Researcher: A target tryptophan sits among the nanobody's aromatic side chains at this site. The target is a bacterial flavin reductase like domain-containing protein, and both chains are numbered sequentially, without antibody numbering.

Target: MRKNFGPKSWLYPMPVLIIATYNEDKTADAMNAAWGAISQSNHISICVSAGHKTTQNILARKAFTVSMADAAHVVACDYVGVVSGNNEPNKMEKAGFHTTPSEFVDAPVIDELPMTLDCRLVSYDEETGRLVGEIVNVSAKEEVLSENGKIDPQKWQPITFDPVNSTYLVLGEKVGNAFKDGMTLK

Starting nanobody: QVQLVETGGGLVQAGGSLRLSCAASGNIKSIYFMGWFRQAPGKQRELVAAITDSGNAFYADSVKGRFTISRDNTKGSVYLQMNSLKPEDTAVYYCAAARFFRFGGDFDYWGRGTQVTVSS

Predicted complex (target, then binder):
């Protein structure tokens, strides 16, 4: 038996992206976004409103970083999504976030979040809210690398957004090998 | 473009109830969040309640258990049922809407507000 829910903006899994930018005075700001994905090679696409402070900062500086939210920082990552830097100038301090300037773009890297994309603005379409960035670098803290130097999500628990229940979930265990398991049915 | 029009504000005695309504017009299919903010004299505008297009509702701590937000996606309307009103609830109440997953003070569209006054 299948239940129909009508039209809903429900998709699993959804990312939890922490977008960081510089304000005009070079202080850092961050927001939380879940409506995003890789949209072509080395490009990320995110839906954001033109009136958000973060969007205005990106349009001005043509740069931003995207970090993956994780279970250890779920409160801070949620907090930056529910308050505006326009209304809370101490937002980053209250979140407990510290930043280091990116080596690649004019944007801050959030020190507490272990995996970050350094992005250059490609385009923004106000009609659709679609922001496209080119990923010019990916970095990760050594603590989330496997012994062979690859990023291992089993070591740091990145989270996914549950749009049905408005919760955050951790990624589960490995269940297969992409591009290989399907070959068993040849 | 979305326009928001609030109705239902007024004067009410403490302990009483009031129901605010907000009608959206224009491109209402693009709206993900609808909600209510309020601003008392000399204070910052604050979120009261918000609701997604799927019915997930969020409330400020100060109104939990007393206020209920609801939404009619077909009509493009959002409602705020305010029970057990206190003088501290006195404020201008603003309807707001956002196209994307985010809320706080950064909603995309705002109504002009309706006054709610709760007398002792």
């Amino acid at each position: 038996m299948r239940k129909n829910f009508g039209p809903k903006s429900w998709l699993y899994p959804m990312p939890v992206l922490i977008i960081a930018t510089y304000n005009e005075d070079k202080t850092a700001d961050a927001m939380n976004a879940a409506w995003g994905a890789i949209s072509q090679s080395n490009h990320i696409s995110i839906c954001v409103s033109a009136g958000h402070k973060t969007t205005q900062n990106i349009l001005a500086r043509k740069a931003f970083t995207v970090s993956m939210a994780d279970a250890a920082h779920v409160v801070a990552c949620d907090y930056v999504g529910v308050v505006s830097g326009n209304n809370e100038p101490n937002k980053m301090e209250k979140a407990g976030f510290h930043t280091t300037p990116s080596e690649f773009v004019d944007a801050p890297v959030i020190d507490e979040l272990p995996m970050t994309l350094d992005c250059r603005l490609v385009s923004y379409d106000e009609e659709t809210g679609r922001l496209v960035g080119e990923i010019v670098n990916v970095s990760a803290k050594e603590e989330v690398l496997s012994e062979n130097g690859k990023i291992d999500p089993q070591k740091w628990q990145p989270i996914t957004f549950d749009p049905v229940n408005s919760t955050y979930l951790v990624l589960g265990e490995k269940v297969g090998n992409a591009f290989k398991d399907g070959m068993t049915l040849k | 473009q979305v326009q928001l029009v609030e109705t239902g504000g007024g004067l009410v005695q403490a302990g009483g109830s009031l129901r605010l309504s907000c009608a959206a017009s224009g491109n209402i299919k693009s709206i993900y969040f609808m909600g209510w903010f309020r601003q008392a004299p000399g204070k910052q505008r604050e979120l009261v309640a918000a609701i997604t297009d799927s019915g997930n509702a969020f409330y400020a701590d100060s109104v939990k258990g007393r206020f209920t937000i609801s939404r009619d996606n077909t009509k493009g309307s959002v409602y705020l049922q305010m029970n057990s009103l206190k003088p501290e609830d006195t404020a201008v109440y603003y309807c707001a809407a956002a196209r994307f997953f985010r809320f706080g003070g950064d909603f995309d569209y705002w109504g002009r507000g309706t006054q709610v006054t709760v007398s002792s």

Modeller: That tryptophan is Trp35. All structures and binding changes here are computed predictions, not experimental observations.

Researcher: What does Phe100Gly do? This binder CDR3 ring rests against the target's Trp35, Cys47, Val48, Ser49, Thr128 and Gly129.

Modeller: The candidate is predicted to bind more weakly, and its pose is uncertain. Glycine probably leaves that largely nonpolar pocket empty, so Phe100 stays.

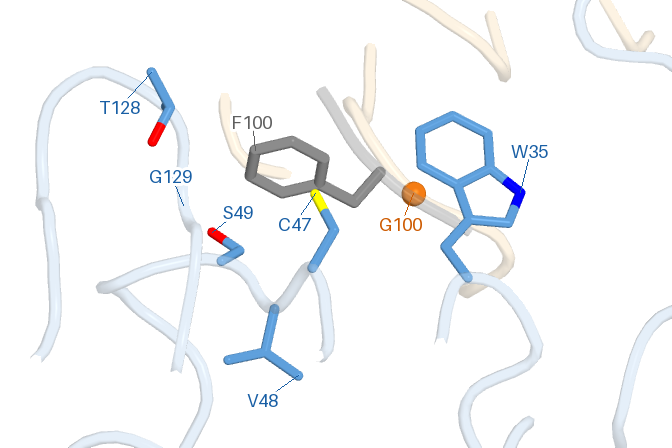
Phe100Gly beside target Trp35, Cys47 and Val48, with the old side chain gray, the new residue orange and target residues blue. In every panel, a dashed line is a polar contact in that particular model; a bond that most other predictions lack is treated as absent in the text.

Researcher: And Ser54Ile with Arg99Ser? The CDR2 serine touches target Trp10, while the CDR3 arginine hydrogen-bonds to the backbone of target Glu126 and Glu127.

Modeller: This pair is predicted to bind far more weakly, with no reliable pose. Serine may be too short to replace arginine's bonds, or isoleucine too bulky, but their effects cannot be separated.

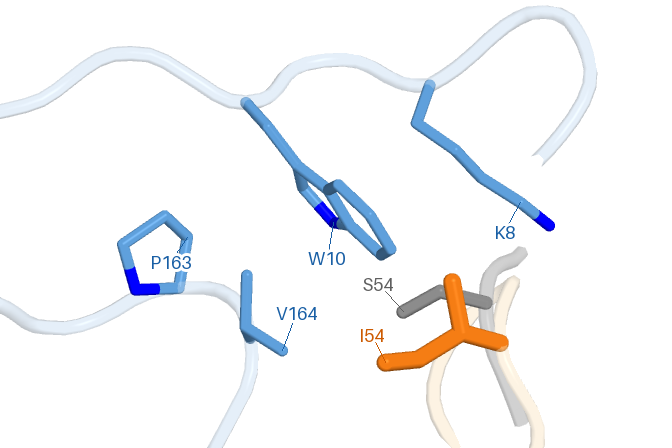
Ser54Ile near target Lys8, Trp10, Pro163 and Val164.

Researcher: What about Phe101Trp with Arg102Asp? In CDR3, the phenylalanine contacts target Ala34, Trp35 and Phe161, and the arginine lies against Met31, Asn32 and His52.

Modeller: Together they are predicted to bind more tightly, and both carry forward. Trp101 keeps the packing and adds a backbone hydrogen bond with target Ala34. Asp102 hydrogen-bonds to target Ser49 and His52, and the binder's Phe103 gains a backbone bond with Asn32. These bonds plausibly help, though neither substitution can take sole credit.

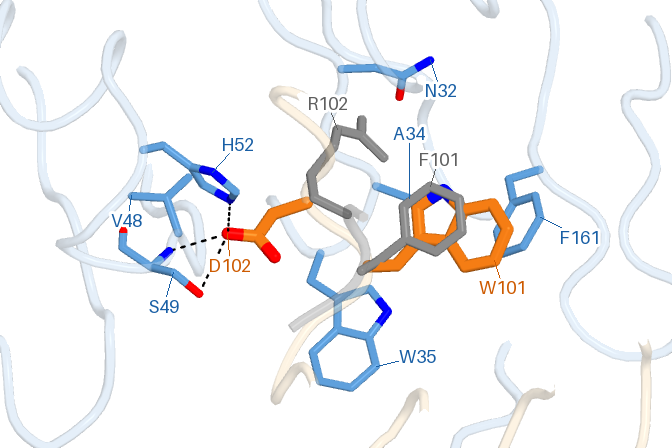
Arg102Asp and Phe101Trp among target Ala34, Trp35, Ser49, His52 and Phe161.

Researcher: How does Trp101Met fare against that same Ala34, Trp35 and Phe161 patch?

Modeller: It is predicted to bind about as tightly, so tryptophan remains. Methionine preserves the packing and the backbone bond, suggesting that a ring is unnecessary here.

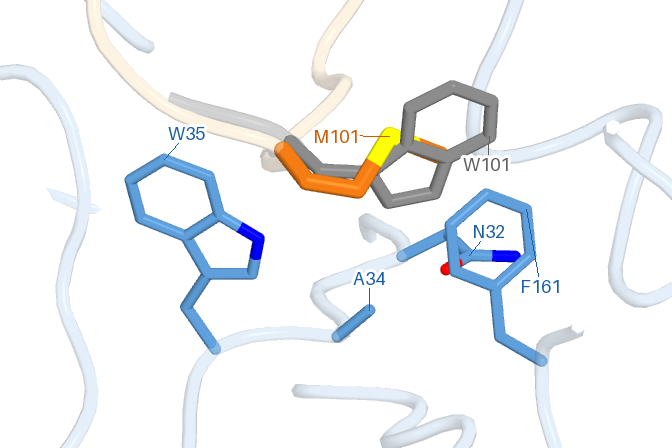
Trp101Met beside target Ala34, Trp35 and Phe161.

Researcher: Take Thr52Arg with Asp102Tyr. The CDR2 threonine only grazes target Ser166, while the aspartate bonds to Ser49 and His52.

Modeller: The candidate is predicted to bind more weakly. Arg52 hydrogen-bonds to target Ser166 and the Pro163 backbone, but neighboring CDR2 residues lose contacts with Trp10, Val164 and Ser166. Tyr102 still bonds to Ser49, though no longer to His52. Either larger side chain might unsettle the fit.

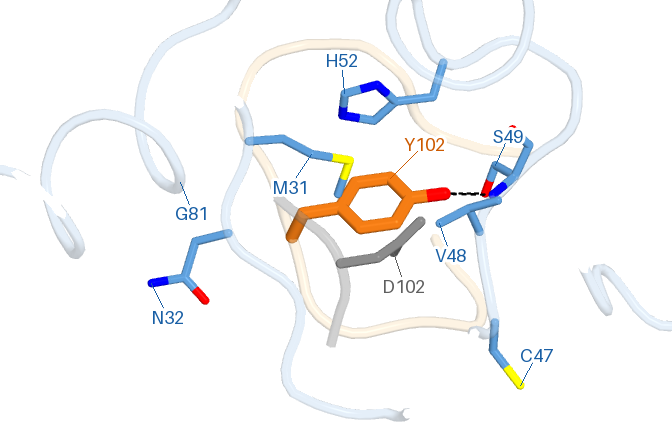
Asp102Tyr near target Met31, Ser49 and His52.

Researcher: Suppose Phe100Tyr comes with Asp102Phe, changing both the ring beside target Trp35 and the residue bonded to Ser49 and His52?

Modeller: That combination is also predicted to bind more weakly. Tyr100 keeps its packing and hydrogen-bonds to the target's Thr128 backbone. Phe102 merely leans on His52, and the binder's backbone bond to Ala34 disappears. Lost polar contacts could contribute, but so could the added hydroxyl.

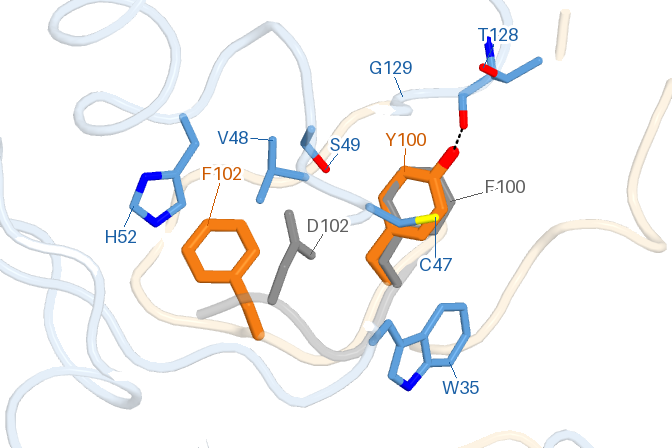
Phe100Tyr and Asp102Phe with target Trp35, Ser49, His52 and Thr128.

Researcher: What if Asp102Leu alone replaces that partner of target Ser49 and His52?

Modeller: It is predicted to bind about equally well, and aspartate is retained. Leu102 just brushes target Gly81. The loop loses backbone bonds with target Ala34 and Asn32 but gains one with Ser84, plus packing on Ala33 and His52. That rearrangement may compensate, so aspartate's bonds appear replaceable.

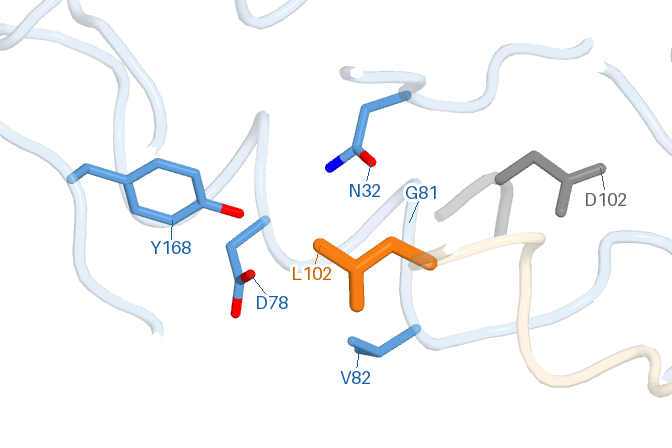
Asp102Leu near target Asn32, Gly81 and Val82, with the old binder laid onto the new pose.

Researcher: And Tyr32Ala with Asp102Glu? The CDR1 tyrosine touches target Ser9 and Trp35, and the aspartate still holds Ser49 and His52.

Modeller: With these, the nanobody is predicted to bind more weakly. Ala32 reaches Trp35 but not Ser9. Glu102 keeps bonds to Ser49 and His52 but leaves Met31 and Val48, and the binder's bond to Ala34 goes. The missing ring or the longer acid could be responsible.

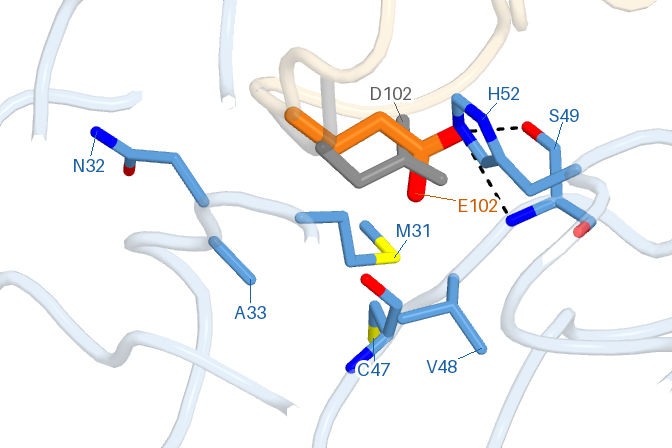
Asp102Glu beside target Met31, Val48, Ser49 and His52.

Researcher: Consider Asn56Leu, Phe100Met and Phe103Leu. The CDR2 asparagine hydrogen-bonds to target Val164 and Ser166, Phe100 fills the Trp35 pocket, and Phe103 touches Gly81 and bonds through its backbone to Asn32.

Modeller: This candidate is predicted to bind far more weakly and cannot be placed with confidence. Leucine cannot make asparagine's side-chain bonds, and methionine may fill the pocket less well, but the cause is unresolved.

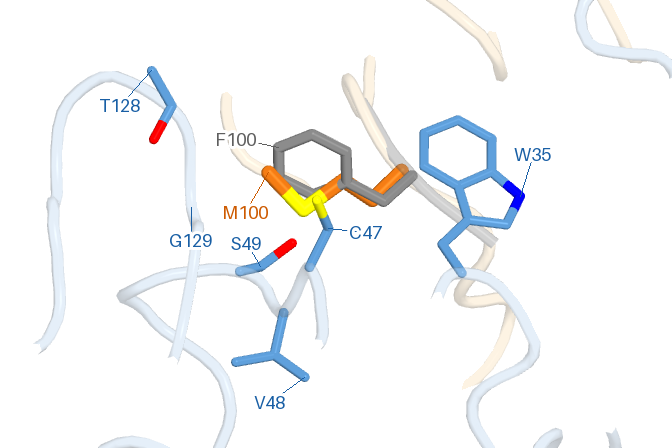
Phe100Met near target Trp35, Cys47 and Val48.

Researcher: What happens with Gly104Glu? This CDR3 glycine only skims target Met31, His52, Gly81, Val83 and Ser84.

Modeller: It is predicted to bind more tightly and becomes the best design so far. Glutamate packs against target Met31 and His52, hydrogen-bonds to Thr54 and the Lys53 backbone, and forms a salt bridge with Lys91. Filling this polar space apparently outweighs repulsion from the target's nearby Asp29.

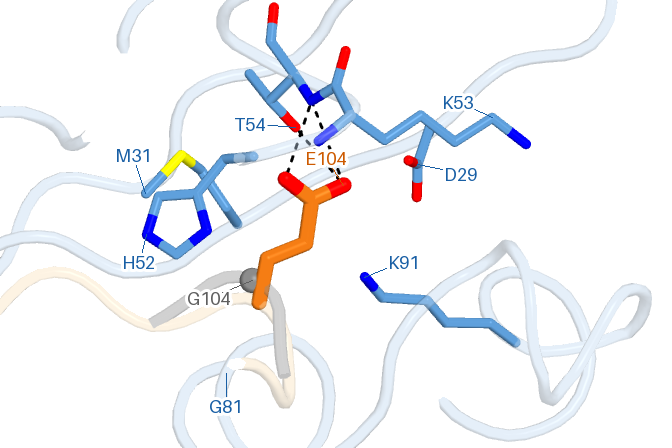
Gly104Glu among target Asp29, His52, Lys53, Thr54 and Lys91.

Researcher: And Gly105Val next door, where the glycine makes a backbone bond with target Gly81?

Modeller: Valine is predicted to bind more weakly. It gains packing on target Val82 and Val83, but the Gly81 bond goes, as does the packing of the binder's Glu104 on Thr54. The loop may need glycine's flexibility here.

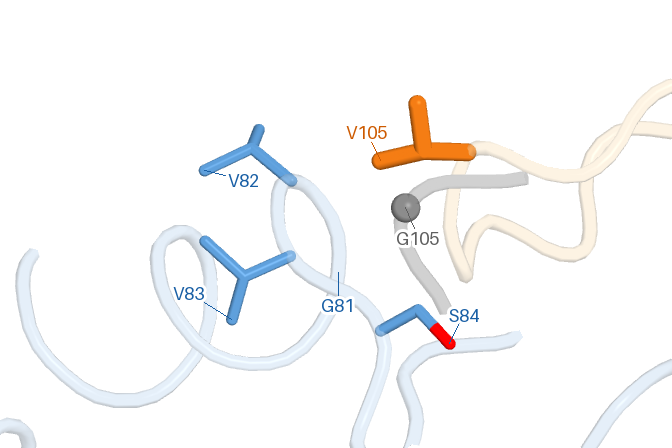
Gly105Val beside target Gly81, Val82 and Val83.

Researcher: How about Glu104Asn, at the residue reaching target Lys53, Thr54 and Lys91?

Modeller: The asparagine version is predicted to bind more weakly. It still touches target Met31 and His52 and bonds to Thr54, but loses the salt bridge and the bonds to the Lys53 and Thr54 backbone. Being shorter and neutral probably suits this space less well.

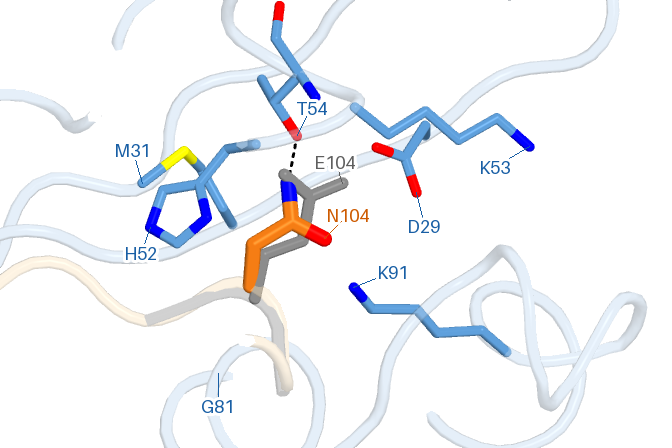
Glu104Asn near target His52, Lys53, Thr54 and Lys91.

Researcher: What of Arg99Met, Phe100Ile and Glu104Leu? The original residues engage the target's Glu126 and Glu127 backbone, Trp35 pocket and Lys91 region, respectively.

Modeller: The three together are predicted to bind far more weakly. Met99 loses arginine's bonds, Ile100 no longer reaches target Ser49 or Gly129, and Leu104 contacts His52 and Gly81 without a salt bridge. These losses likely add up, in unknown shares.

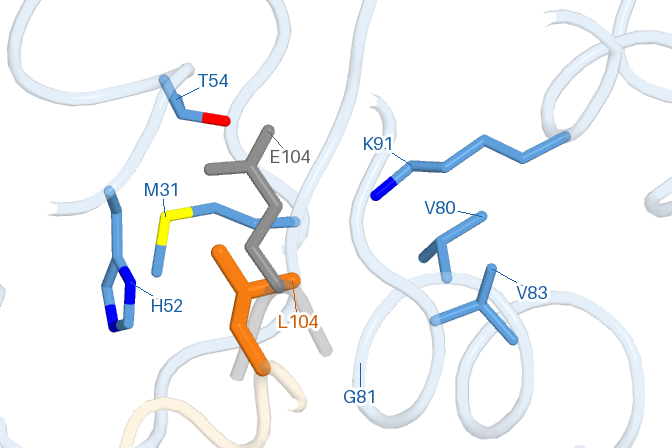
Glu104Leu near target His52, Gly81 and Lys91.

Researcher: Then Ile31Leu, Phe103Leu and Glu104Gly? The CDR1 isoleucine has no steady contact, the phenylalanine meets target Asn32 and Gly81, and the glutamate pairs with Lys91.

Modeller: This candidate is predicted to bind about as tightly and is not adopted. Leu31 makes no lasting contact, and Gly104 gives up glutamate's bonds. Leu103 keeps its backbone bond and adds packing on target Asn32, while the binder's Asp106 bonds to Ser84. Those gains might offset the loss.

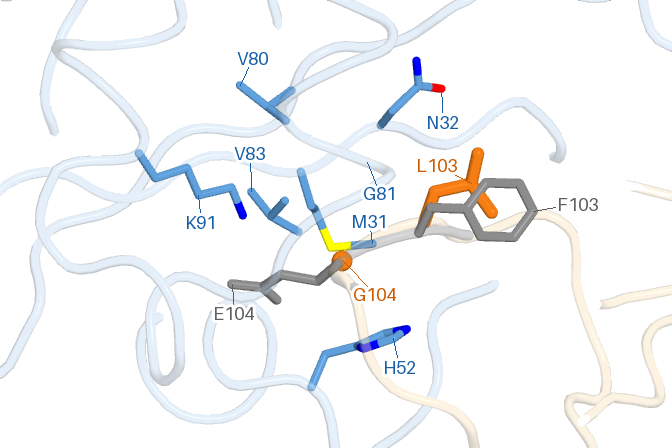
Glu104Gly and Phe103Leu with target Asn32, His52, Gly81 and Lys91.

Researcher: What does Asp108Tyr do to the CDR3 residue hydrogen-bonded to target Ser49?

Modeller: It is predicted to bind with similar strength, so aspartate stays. Tyrosine lies along target Ser49, Ala50 and Gly51 and hydrogen-bonds to Glu126, while the binder's Glu104 loses its salt bridge. This looks like an even trade.

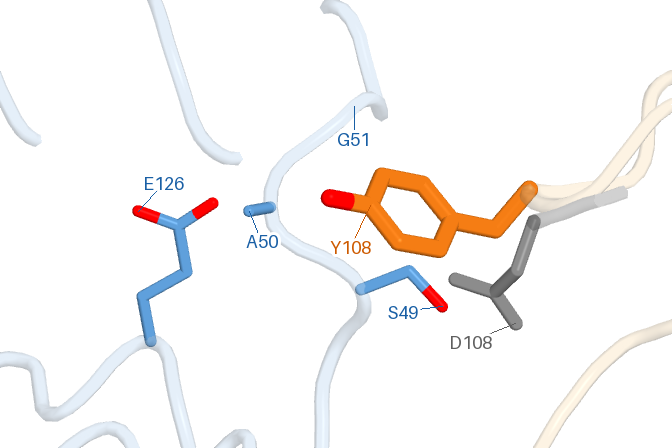
Asp108Tyr beside target Ser49, Ala50, Gly51 and Glu126.

Researcher: And Lys29Tyr, Trp101Gly and Phe103Leu? The CDR1 lysine has no steady partner, the tryptophan contacts target Ala34, Trp35 and Phe161, and the phenylalanine meets Asn32 and Gly81.

Modeller: The candidate is predicted to bind more tightly, and all three are kept. Gly101 hardly touches the target, but Tyr29 packs against target Pro7, and Leu103 rests on Val82 with a backbone bond to Gly81. The binder's Tyr32 gains packing and a hydrogen bond at target Pro163. Removing bulk may let the loops settle differently, though no single substitution can be credited.

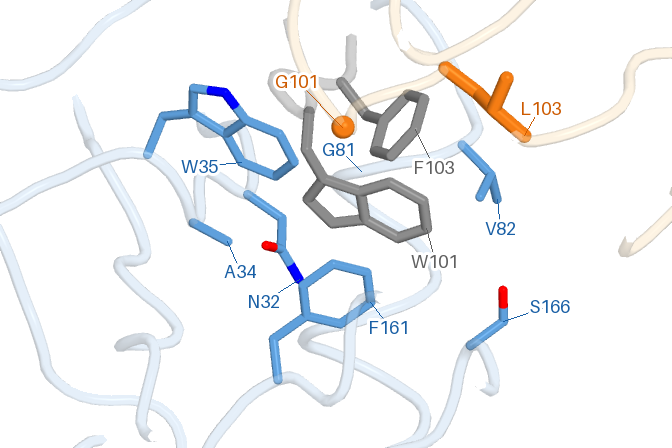
Trp101Gly and Phe103Leu among target Ala34, Trp35, Gly81, Val82 and Phe161.

Researcher: Which design is best overall?

Modeller: That one, carrying Lys29Tyr, Phe101Gly, Arg102Asp, Phe103Leu and Gly104Glu relative to the start. It is predicted to bind far more tightly than the starting nanobody, with moderate confidence in its interface.

Final nanobody: QVQLVETGGGLVQAGGSLRLSCAASGNIYSIYFMGWFRQAPGKQRELVAAITDSGNAFYADSVKGRFTISRDNTKGSVYLQMNSLKPEDTAVYYCAAARFGDLEGDFDYWGRGTQVTVSS

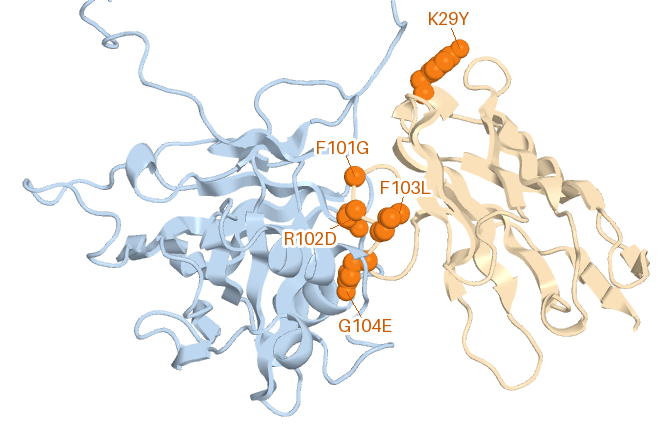
The final complex, with the target pale blue, the binder pale orange and side chains that differ from the start as orange spheres.

Researcher: So what does this target want from a binder?

Modeller: The predictions favor the binder's Phe100 against target Trp35, Cys47 and Val48, glutamate at 104 near Lys91, and glycine at 105. They favor keeping Arg99 and Asn56 as hydrogen-bonding partners, a small Ser54 beside target Trp10, and Tyr32 against Trp35, although these were changed only in combinations.

Aspartate suits binder position 102 beside target His52, though leucine is tolerated. Positions 101 and 108 accept different chemistries, and Tyr29, Gly101 and Leu103 are favored as a set. The predictions argue against emptying the pocket at 100, asparagine at 104, valine at 105, and combinations that put a ring at 102 or strip the polar side chains from 56 or 99.